Editing an antibody Fv against ribosomal protein bL21

The target was large ribosomal subunit protein bL21 from Chlorobiales.

Target sequence: MRALVEISDKQFFVTEGEKLFVPTQKAEAGDTLTFEKVLLQSDGAAASLSPSCKVTAKLLRHIKGDKVTVFKKKRRKRYRVTRGHRQGFSEIEILSVA

Starting Fv, numbered sequentially along each chain: VH: QVQLQQSGPELVRPGVSVKISCKGSGYTFTSHNMHWVKQSHAKSLEWIGVFFLVFNYINYNQKFKGRATMTVDKSSSTAYMELARLTSEDSAIYYCARDPGGFDLYLDMDYWGQGTSVTVSS VL: DIVLTQSPASLAVSLGQRATISCRASESVLMGSSNQLNWFQQKPGQPPKLLISAASSLESGVPARFIGSGSGTDFSLNIHPVEEDDTAMYFCQQQYMLPLTFGGGTKLEIK

Computed backbone of the complex, before any changes:
Amino acid sequence: MRALVEISDKQFFVTEGEKLFVPTQKAEAGDTLTFEKVLLQSDGAAASLSPSCKVTAKLLRHIKGDKVTVFKKKRRKRYRVTRGHRQGFSEIEILSVA
Amino acid sequence: QVQLQQSGPELVRPGVSVKISCKGSGYTFTSHNMHWVKQSHAKSLEWIGVFFLVFNYINYNQKFKGRATMTVDKSSSTAYMELARLTSEDSAIYYCARDPGGFDLYLDMDYWGQGTSVTVSS
Amino acid sequence: DIVLTQSPASLAVSLGQRATISCRASESVLMGSSNQLNWFQQKPGQPPKLLISAASSLESGVPARFIGSGSGTDFSLNIHPVEEDDTAMYFCQQQYMLPLTFGGGTKLEIK
Repeated sequence: MRALVEISDKQFFVTEGEKLFVPTQKAEAGDTLTFEKVLLQSDGAAASLSPSCKVTAKLLRHIKGDKVTVFKKKRRKRYRVTRGHRQGFSEIEILSVA
Repeated sequence: QVQLQQSGPELVRPGVSVKISCKGSGYTFTSHNMHWVKQSHAKSLEWIGVFFLVFNYINYNQKFKGRATMTVDKSSSTAYMELARLTSEDSAIYYCARDPGGFDLYLDMDYWGQGTSVTVSS
Repeated sequence: DIVLTQSPASLAVSLGQRATISCRASESVLMGSSNQLNWFQQKPGQPPKLLISAASSLESGVPARFIGSGSGTDFSLNIHPVEEDDTAMYFCQQQYMLPLTFGGGTKLEIK
């Protein structure tokens, strides 16, 4: 079962049982998520469009990317300019496409 | 043997449209997806969109949505891409490319047409 | 959109030596255990040709001297030994999410 699903304004090809990183979701580890914006669905034998099809996923964890630090001073402690730019992601596991 | 044969070069004036054809042979046309890709003078490649033939569904790159129109004629195994309101920045080589298609939704563009050169000049 | 940054922009390599081309993605393209990254070769006057899918899987008819590697955000294409026929532009491309995007390309010349 594979689908093209929209998650946080981005479009992903997902397969049941696969894990992927998506933009940070408002949920906690262990929660089940439901994504209703399914654009395409395939069952491996026939092509169909199904506006009632939904993707369910388990949120596994949240992660953040590396922090970008800008240093402006040789004495790093007192005049350290930290420009934190951490792009947040959620790792999810696709439970069903149905 | 898979072949994608594109229409010939186009020389057009700014503000008009161009419609490029891509005829597929050597495979089941309606079982595979058709992509369109622009290659500018700087050699950069830009994906225009894909026609998912088994789903009868089109996904456009937002950059081209509203200007690009992708259609197919299943009886002649021919895909078309029309680009409207051309400017000099649209001067490029335009490719059609298929992917393995079917119901797996993998988009590896494995066979490409020869390319269609479009020149927009005043 | 996922931005793919290739380096170097051009590269001249002696016959029989190793060419290394890098591709860095602005976001991870790993889905499950599969990296959604392809490599294309474009010889002068020709359309692009798919060389490698899923970061490391050689397409049919592609010589084993083409080796794709990497995961997540950092990928490379190695060509060893380099042959005269390898003079081309090389592009990485991702299919992790739409729109599909390409790297800026790397020109390989044999000298």

All structures and effects described here are model predictions, and none has been checked by experiment.

The first round tried light-chain E27R in CDR-L1, where the glutamate lay against target F89. The edit was predicted to impair binding severely. The model could not place the variant reliably, so there were no new contacts to read. With target K10 nearby, reversing the charge may have turned an attraction into a repulsion. The glutamate stayed.

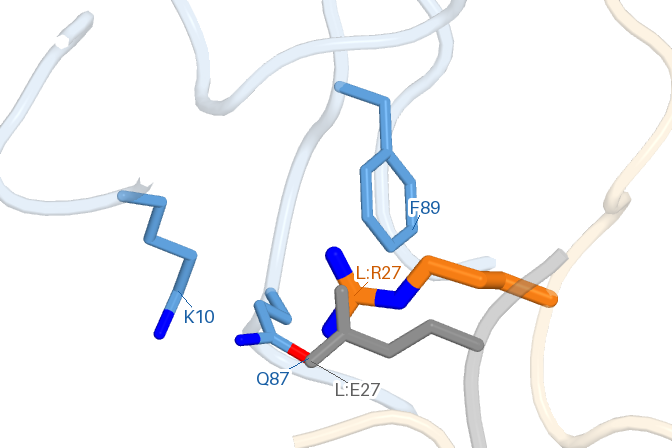
Light-chain E27R near target K10, Q87 and F89, with the old side chain gray, the new one orange and the target's residues blue. Throughout, dashed lines are the polar contacts of just the one model drawn; the text counts only contacts that most of the models share.

Next came light-chain L98E in CDR-L3. The leucine touched target L4 and F13, and its backbone was hydrogen-bonded to that of target Q11. The predicted effect was strongly negative, and the binding geometry became uncertain. A carboxylate pressed against nonpolar side chains would give up water with little in return, which probably explained the loss. The edit was dropped.

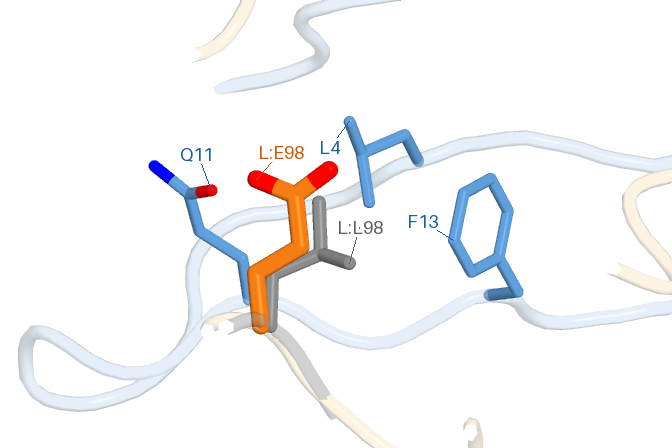
Light-chain L98E, laid onto the earlier design's pose, with target L4, Q11 and F13.

Light-chain M31D replaced a CDR-L1 methionine that rested on target F13 and L20. This variant was less likely to bind, by the model, and was set aside. No dependable structure emerged, but a short, charged aspartate would be a poor cover for that hydrophobic patch, and the nearby target E18 might repel it.

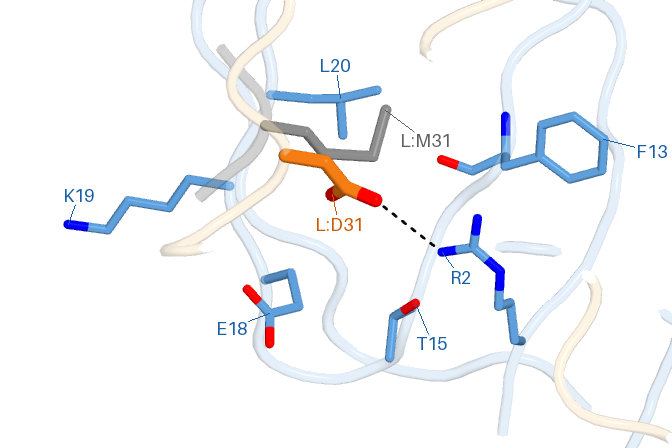
Light-chain M31D with target F13, E18, L20 and their neighbors.

In round four, light-chain Y96M changed a CDR-L3 tyrosine that contacted target F12 and hydrogen-bonded to the backbone of target F21. The edit was expected to enhance affinity, and the variant became the best design so far. The methionine lay against target L20 and formed a main-chain hydrogen bond with target F13. Light-chain M31 moved from target F13 to V14, and heavy-chain F52 also lost touch with F13. A slimmer, flexible side chain may have let the loop settle against the target strand and pair with its backbone.

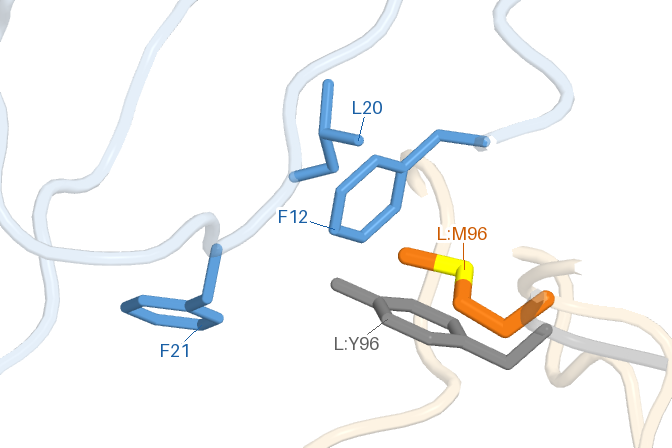
Light-chain Y96M with target F12, L20 and F21.

With M96 in place, heavy-chain F103R was tried in CDR-H3. The phenylalanine lay along target G44, A45, A46 and A47, with its backbone hydrogen-bonded to target S42. The predicted effect was positive, and the edit was carried forward. Arginine contacted target S42 and G44 and made a hydrogen bond to the G44 backbone, while heavy-chain L105 shifted from target S42 to Q41. A loop of glycine and alanine leaves its backbone accessible, which plausibly suited a long side chain with a hydrogen-bonding tip.

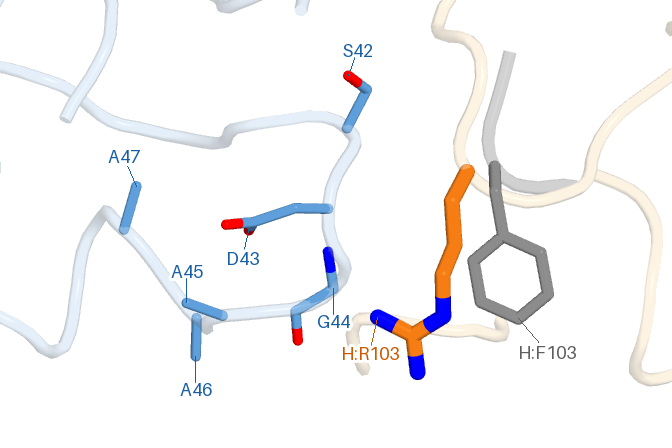
Heavy-chain F103R beside the target stretch from S42 to A47.

Light-chain G32V put a side chain on a CDR-L1 glycine whose backbone paired with that of target K19. Compared with the best design so far, it was far inferior by the score and was discarded. The valine touched target E18 and K19, but the pairing with K19 gave way to a backbone hydrogen bond to E18. Losing that main-chain link, while setting a purely nonpolar group among charged residues, may have cost more than the added contact returned.

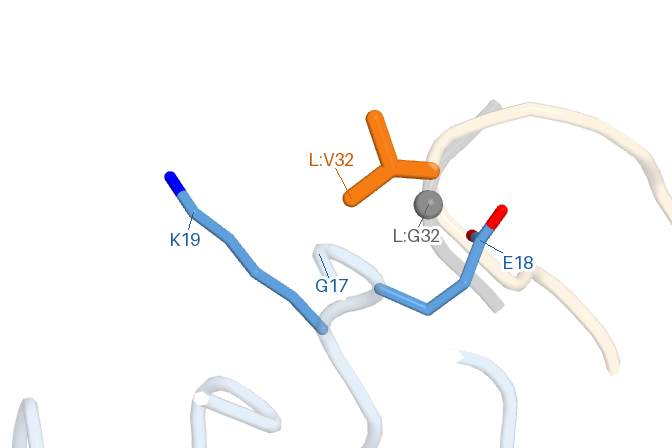
Light-chain G32V with target G17, E18 and K19.

Round seven tried heavy-chain R103V, removing the arginine that contacted target S42 and hydrogen-bonded to G44. The edit was expected to reduce affinity, so arginine was retained. Valine touched target A45 and A47 and restored the backbone hydrogen bond to S42, much as phenylalanine had done. Neither nonpolar side chain could donate a hydrogen bond, consistent with this loop preferring a polar partner.

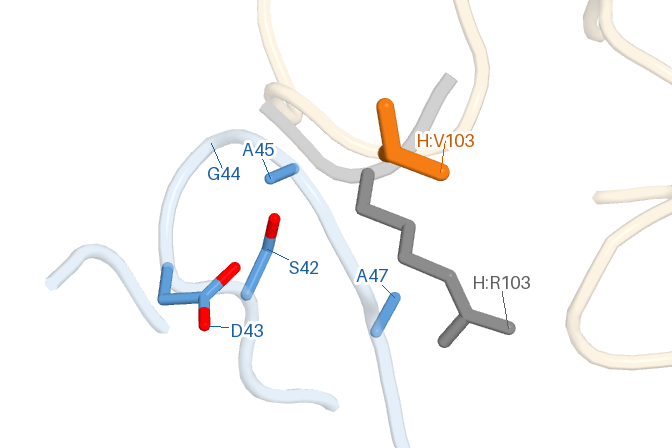
Heavy-chain R103V with target S42, G44, A45 and A47.

In CDR-H2, heavy-chain Y57G removed a tyrosine side chain that leaned on target L40. The variant was much less likely to bind, by the model, and was not kept. Its position on the target was poorly defined. Glycine would leave L40 less covered and could also loosen the binder loop, and either might have contributed.

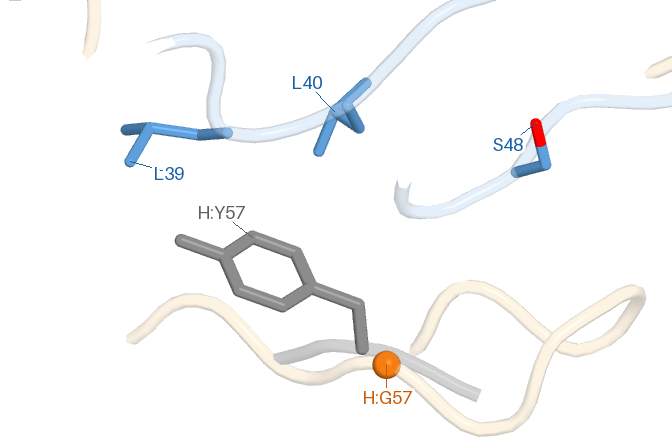
Heavy-chain Y57G with target L39, L40 and S48.

Light-chain G32T returned to the glycine paired with the target K19 backbone. The predicted effect was essentially neutral, and glycine remained. Threonine preserved the pairing, added a hydrogen bond to the K19 backbone and touched target E18. Elsewhere, heavy-chain R103 gained a hydrogen bond to the backbone of target D43. Since threonine and valine have nearly the same shape, bulk alone was unlikely to explain valine's penalty. The hydroxyl and the intact pairing probably made the difference.

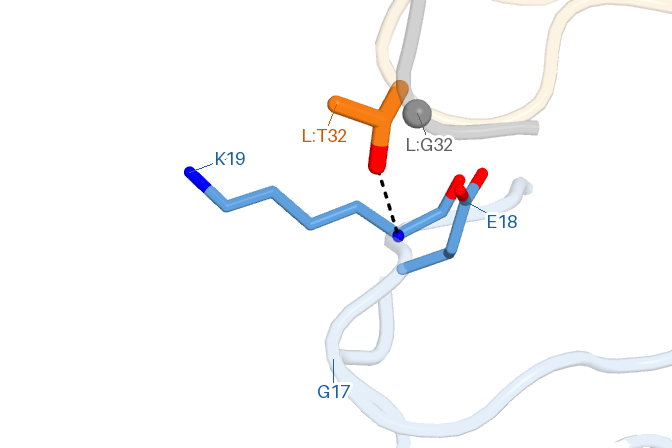
Light-chain G32T with target G17, E18 and K19.

Round ten tested heavy-chain F55L in CDR-H2, where the phenylalanine by then contacted target L40 and G44. This edit was predicted to improve binding and joined the best design so far. Leucine sat against target A47, S48 and L49. CDR-H3 adjusted too, with heavy-chain R103 regaining the backbone hydrogen bond to target S42, heavy-chain D104 reaching target G44, and heavy-chain L105 touching S42 again. The smaller side chain seemed to fit this strand well and may have left room for CDR-H3 to seat.

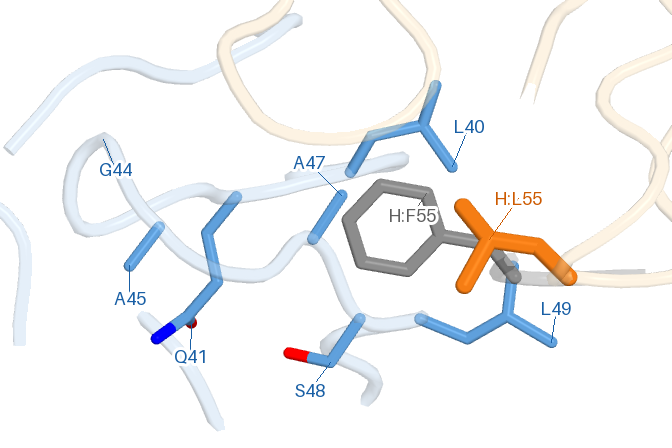
Heavy-chain F55L with target L40, G44, A47, S48 and L49.

Heavy-chain L105I altered a CDR-H3 leucine that nestled among target R2, A3, F13, L40, Q41 and S42 and made a backbone hydrogen bond to R2. The swap was expected to reduce affinity sharply and was rejected. Isoleucine still touched target R2, L40 and S42 but lost A3, F13 and Q41. The hydrogen bond to R2 passed to heavy-chain D104, which left target G44. These isomers differ in where they branch, so the site apparently selected for shape as well as hydrophobicity.

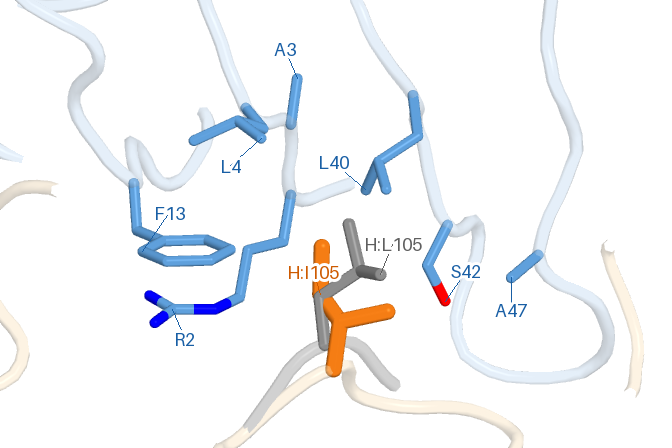
Heavy-chain L105I with target R2, A3, F13, L40, S42 and their neighbors.

Light-chain L98H was another edit to the leucine that touched target L4 and F13 and paired with the Q11 backbone. It proved markedly inferior by the score, and leucine stayed. Histidine kept the backbone pairing and contacted target Q11 and F13, but it no longer reached L4. Heavy-chain D104 again traded target G44 for a hydrogen bond to R2. Backbone pairing was evidently not enough, and a flat, polar ring probably filled the nonpolar site poorly.

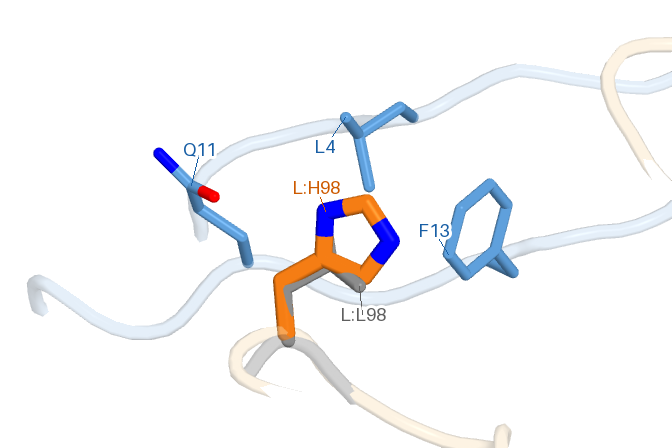
Light-chain L98H with target L4, Q11 and F13.

Light-chain M31W followed, at a methionine now touching target V14, E18 and L20. The predicted effect was large and negative, and the edit went no further. Tryptophan retained those contacts, extended to target F13 and T15, and hydrogen-bonded to the F13 backbone. However, light-chain M96 lost its own main-chain bond to F13, and heavy-chain D104 came away from target G44. The bulky ring seems to have won its contacts at the expense of the neighboring interface.

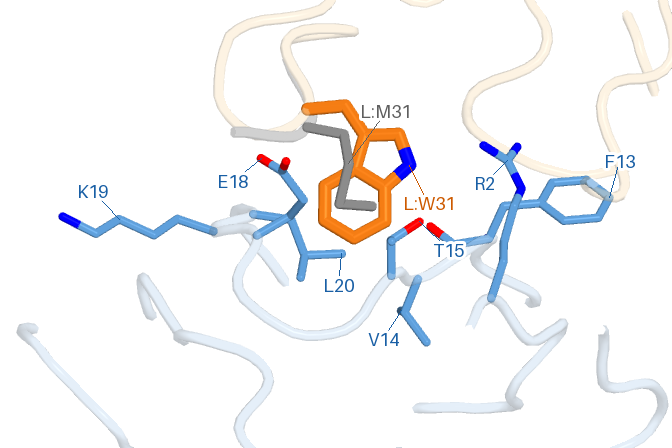
Light-chain M31W with target F13, V14, T15, E18, L20 and their neighbors.

In round fourteen, heavy-chain L55I replaced the leucine lying against target A47, S48 and L49. Predicted binding was about the same, so leucine was kept. Isoleucine held on to target S48 and L49 and exchanged A47 for L40. Unlike heavy-chain position 105, this site appeared to accept either isomer, perhaps because the surface offered alternative nonpolar contacts.

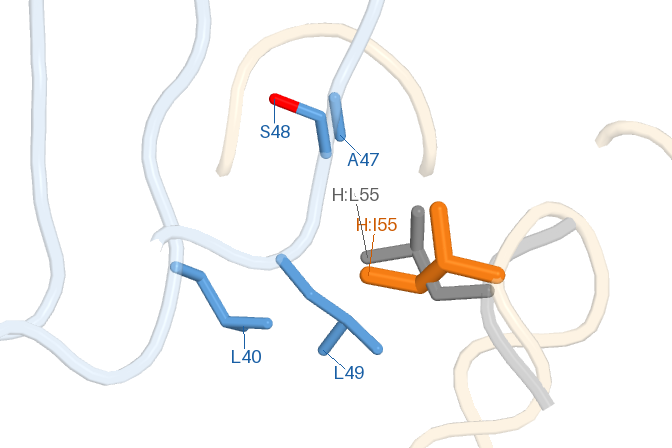
Heavy-chain L55I with target L40, A47, S48 and L49.

Light-chain S33E changed a CDR-L1 serine that only grazed target E18. The variant was about as likely to bind, by the model, and was not adopted. Glutamate remained just as peripheral, although light-chain M96 picked up a contact with target F12. The new charge probably stayed in solvent, too far from E18 to matter much.

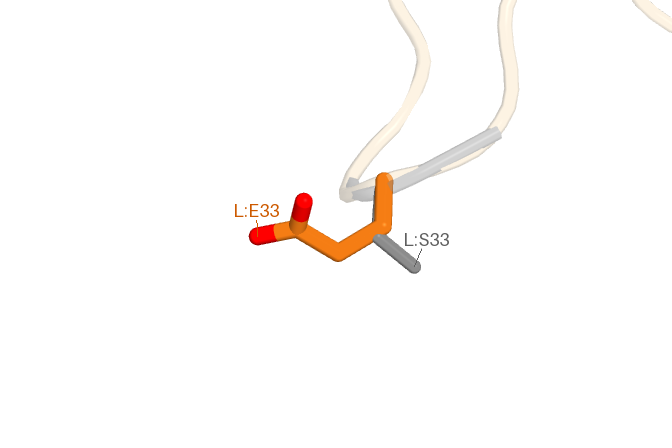
Light-chain S33E, with no target residue close enough to be drawn.

Light-chain L98R placed a positive charge where leucine met target L4 and F13 beside the Q11 backbone. It was predicted to impair binding greatly and was discarded. The model found no convincing arrangement for the complex. With glutamate, histidine and arginine all faring badly, the likely common cause was the loss of a compact hydrophobic side chain, whatever the replacement's charge.

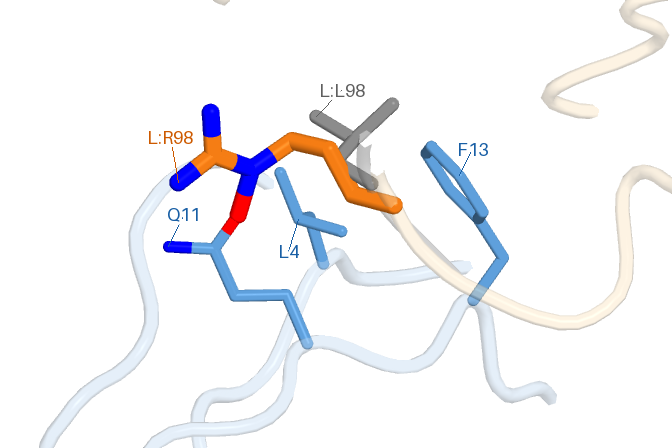
Light-chain L98R with target L4, Q11 and F13.

Heavy-chain Y57S shortened the tyrosine, which at this stage covered both target L40 and L49. The edit was expected to reduce affinity, and tyrosine was retained. Serine made only marginal contact with those leucines, and heavy-chain D104 lost target G44. Because serine does not free the backbone as glycine does, the missing ring probably accounted for at least part of the loss in both variants.

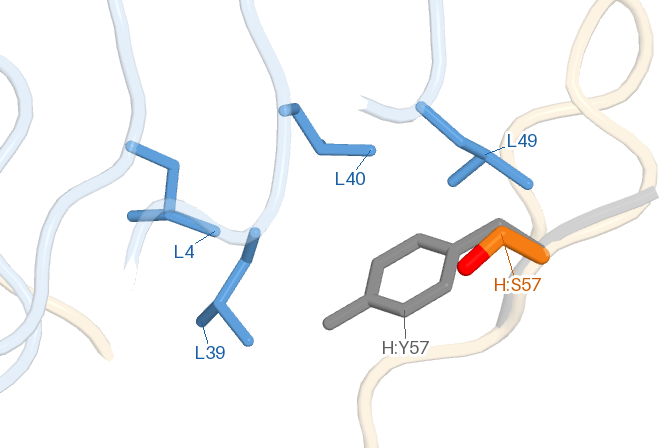
Heavy-chain Y57S with target L4, L39, L40 and L49.

Light-chain M31L revisited the methionine resting on target V14, E18 and L20. This variant was superior by the score, and the edit was kept. Leucine touched the same target residues, so the contacts alone did not explain the gain. It may have covered the patch with less conformational freedom to lose than methionine, while avoiding aspartate's charge and tryptophan's bulk.

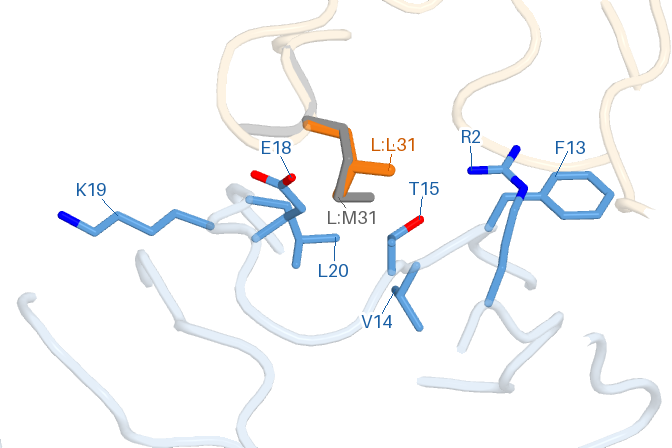
Light-chain M31L with target V14, E18, L20 and their neighbors.

The best design overall carried heavy-chain F55L/F103R and light-chain M31L/Y96M. It was far superior to the starting Fv by the score, and its interface was modelled with confidence.

Final sequence: VH: QVQLQQSGPELVRPGVSVKISCKGSGYTFTSHNMHWVKQSHAKSLEWIGVFFLVLNYINYNQKFKGRATMTVDKSSSTAYMELARLTSEDSAIYYCARDPGGRDLYLDMDYWGQGTSVTVSS VL: DIVLTQSPASLAVSLGQRATISCRASESVLLGSSNQLNWFQQKPGQPPKLLISAASSLESGVPARFIGSGSGTDFSLNIHPVEEDDTAMYFCQQQMMLPLTFGGGTKLEIK

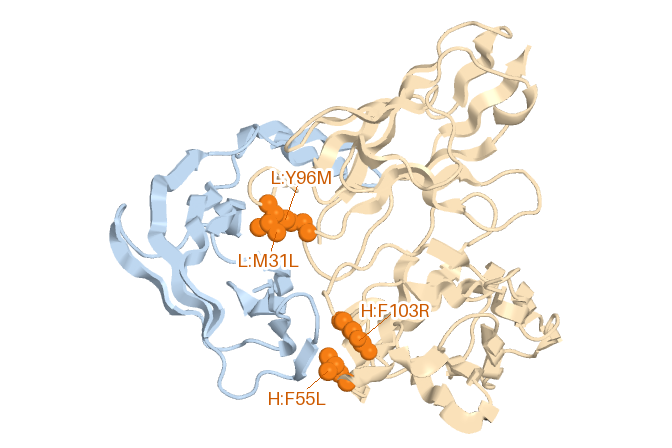
The whole final complex, with the target pale blue, the binder pale orange and the side chains that differ from the start as orange spheres.

Taken together, the predictions favored closely fitted hydrophobic side chains on the target's strands. Leucine was preferred at light-chain 98, against target L4 and F13, and at heavy-chain 105, among target R2, A3, F13 and L40. Target V14 and L20 suited leucine at light-chain 31. Around target L40 and L49, the model favored tyrosine over small residues at heavy-chain 57, with leucine or isoleucine at heavy-chain 55.

The favored polar contacts were largely to the target's backbone. Light-chain L98, M96 and G32 paired with target Q11, F13 and K19, respectively, with methionine preferred to tyrosine at 96 and threonine tolerated at 32. Arginine was the best residue tried at heavy-chain 103, beside the target loop after S42, although its bond to G44 did not persist in the final model. Light-chain E27 ended in a salt bridge with target K10, supporting an acidic residue there.

The predictions argued against reversing that charge, putting polar or charged groups on the hydrophobic patches, trimming heavy-chain Y57, or introducing isoleucine at heavy-chain 105. They also disfavored tryptophan at light-chain 31 and valine at light-chain 32, both of which added contact while displacing a backbone pairing with the target.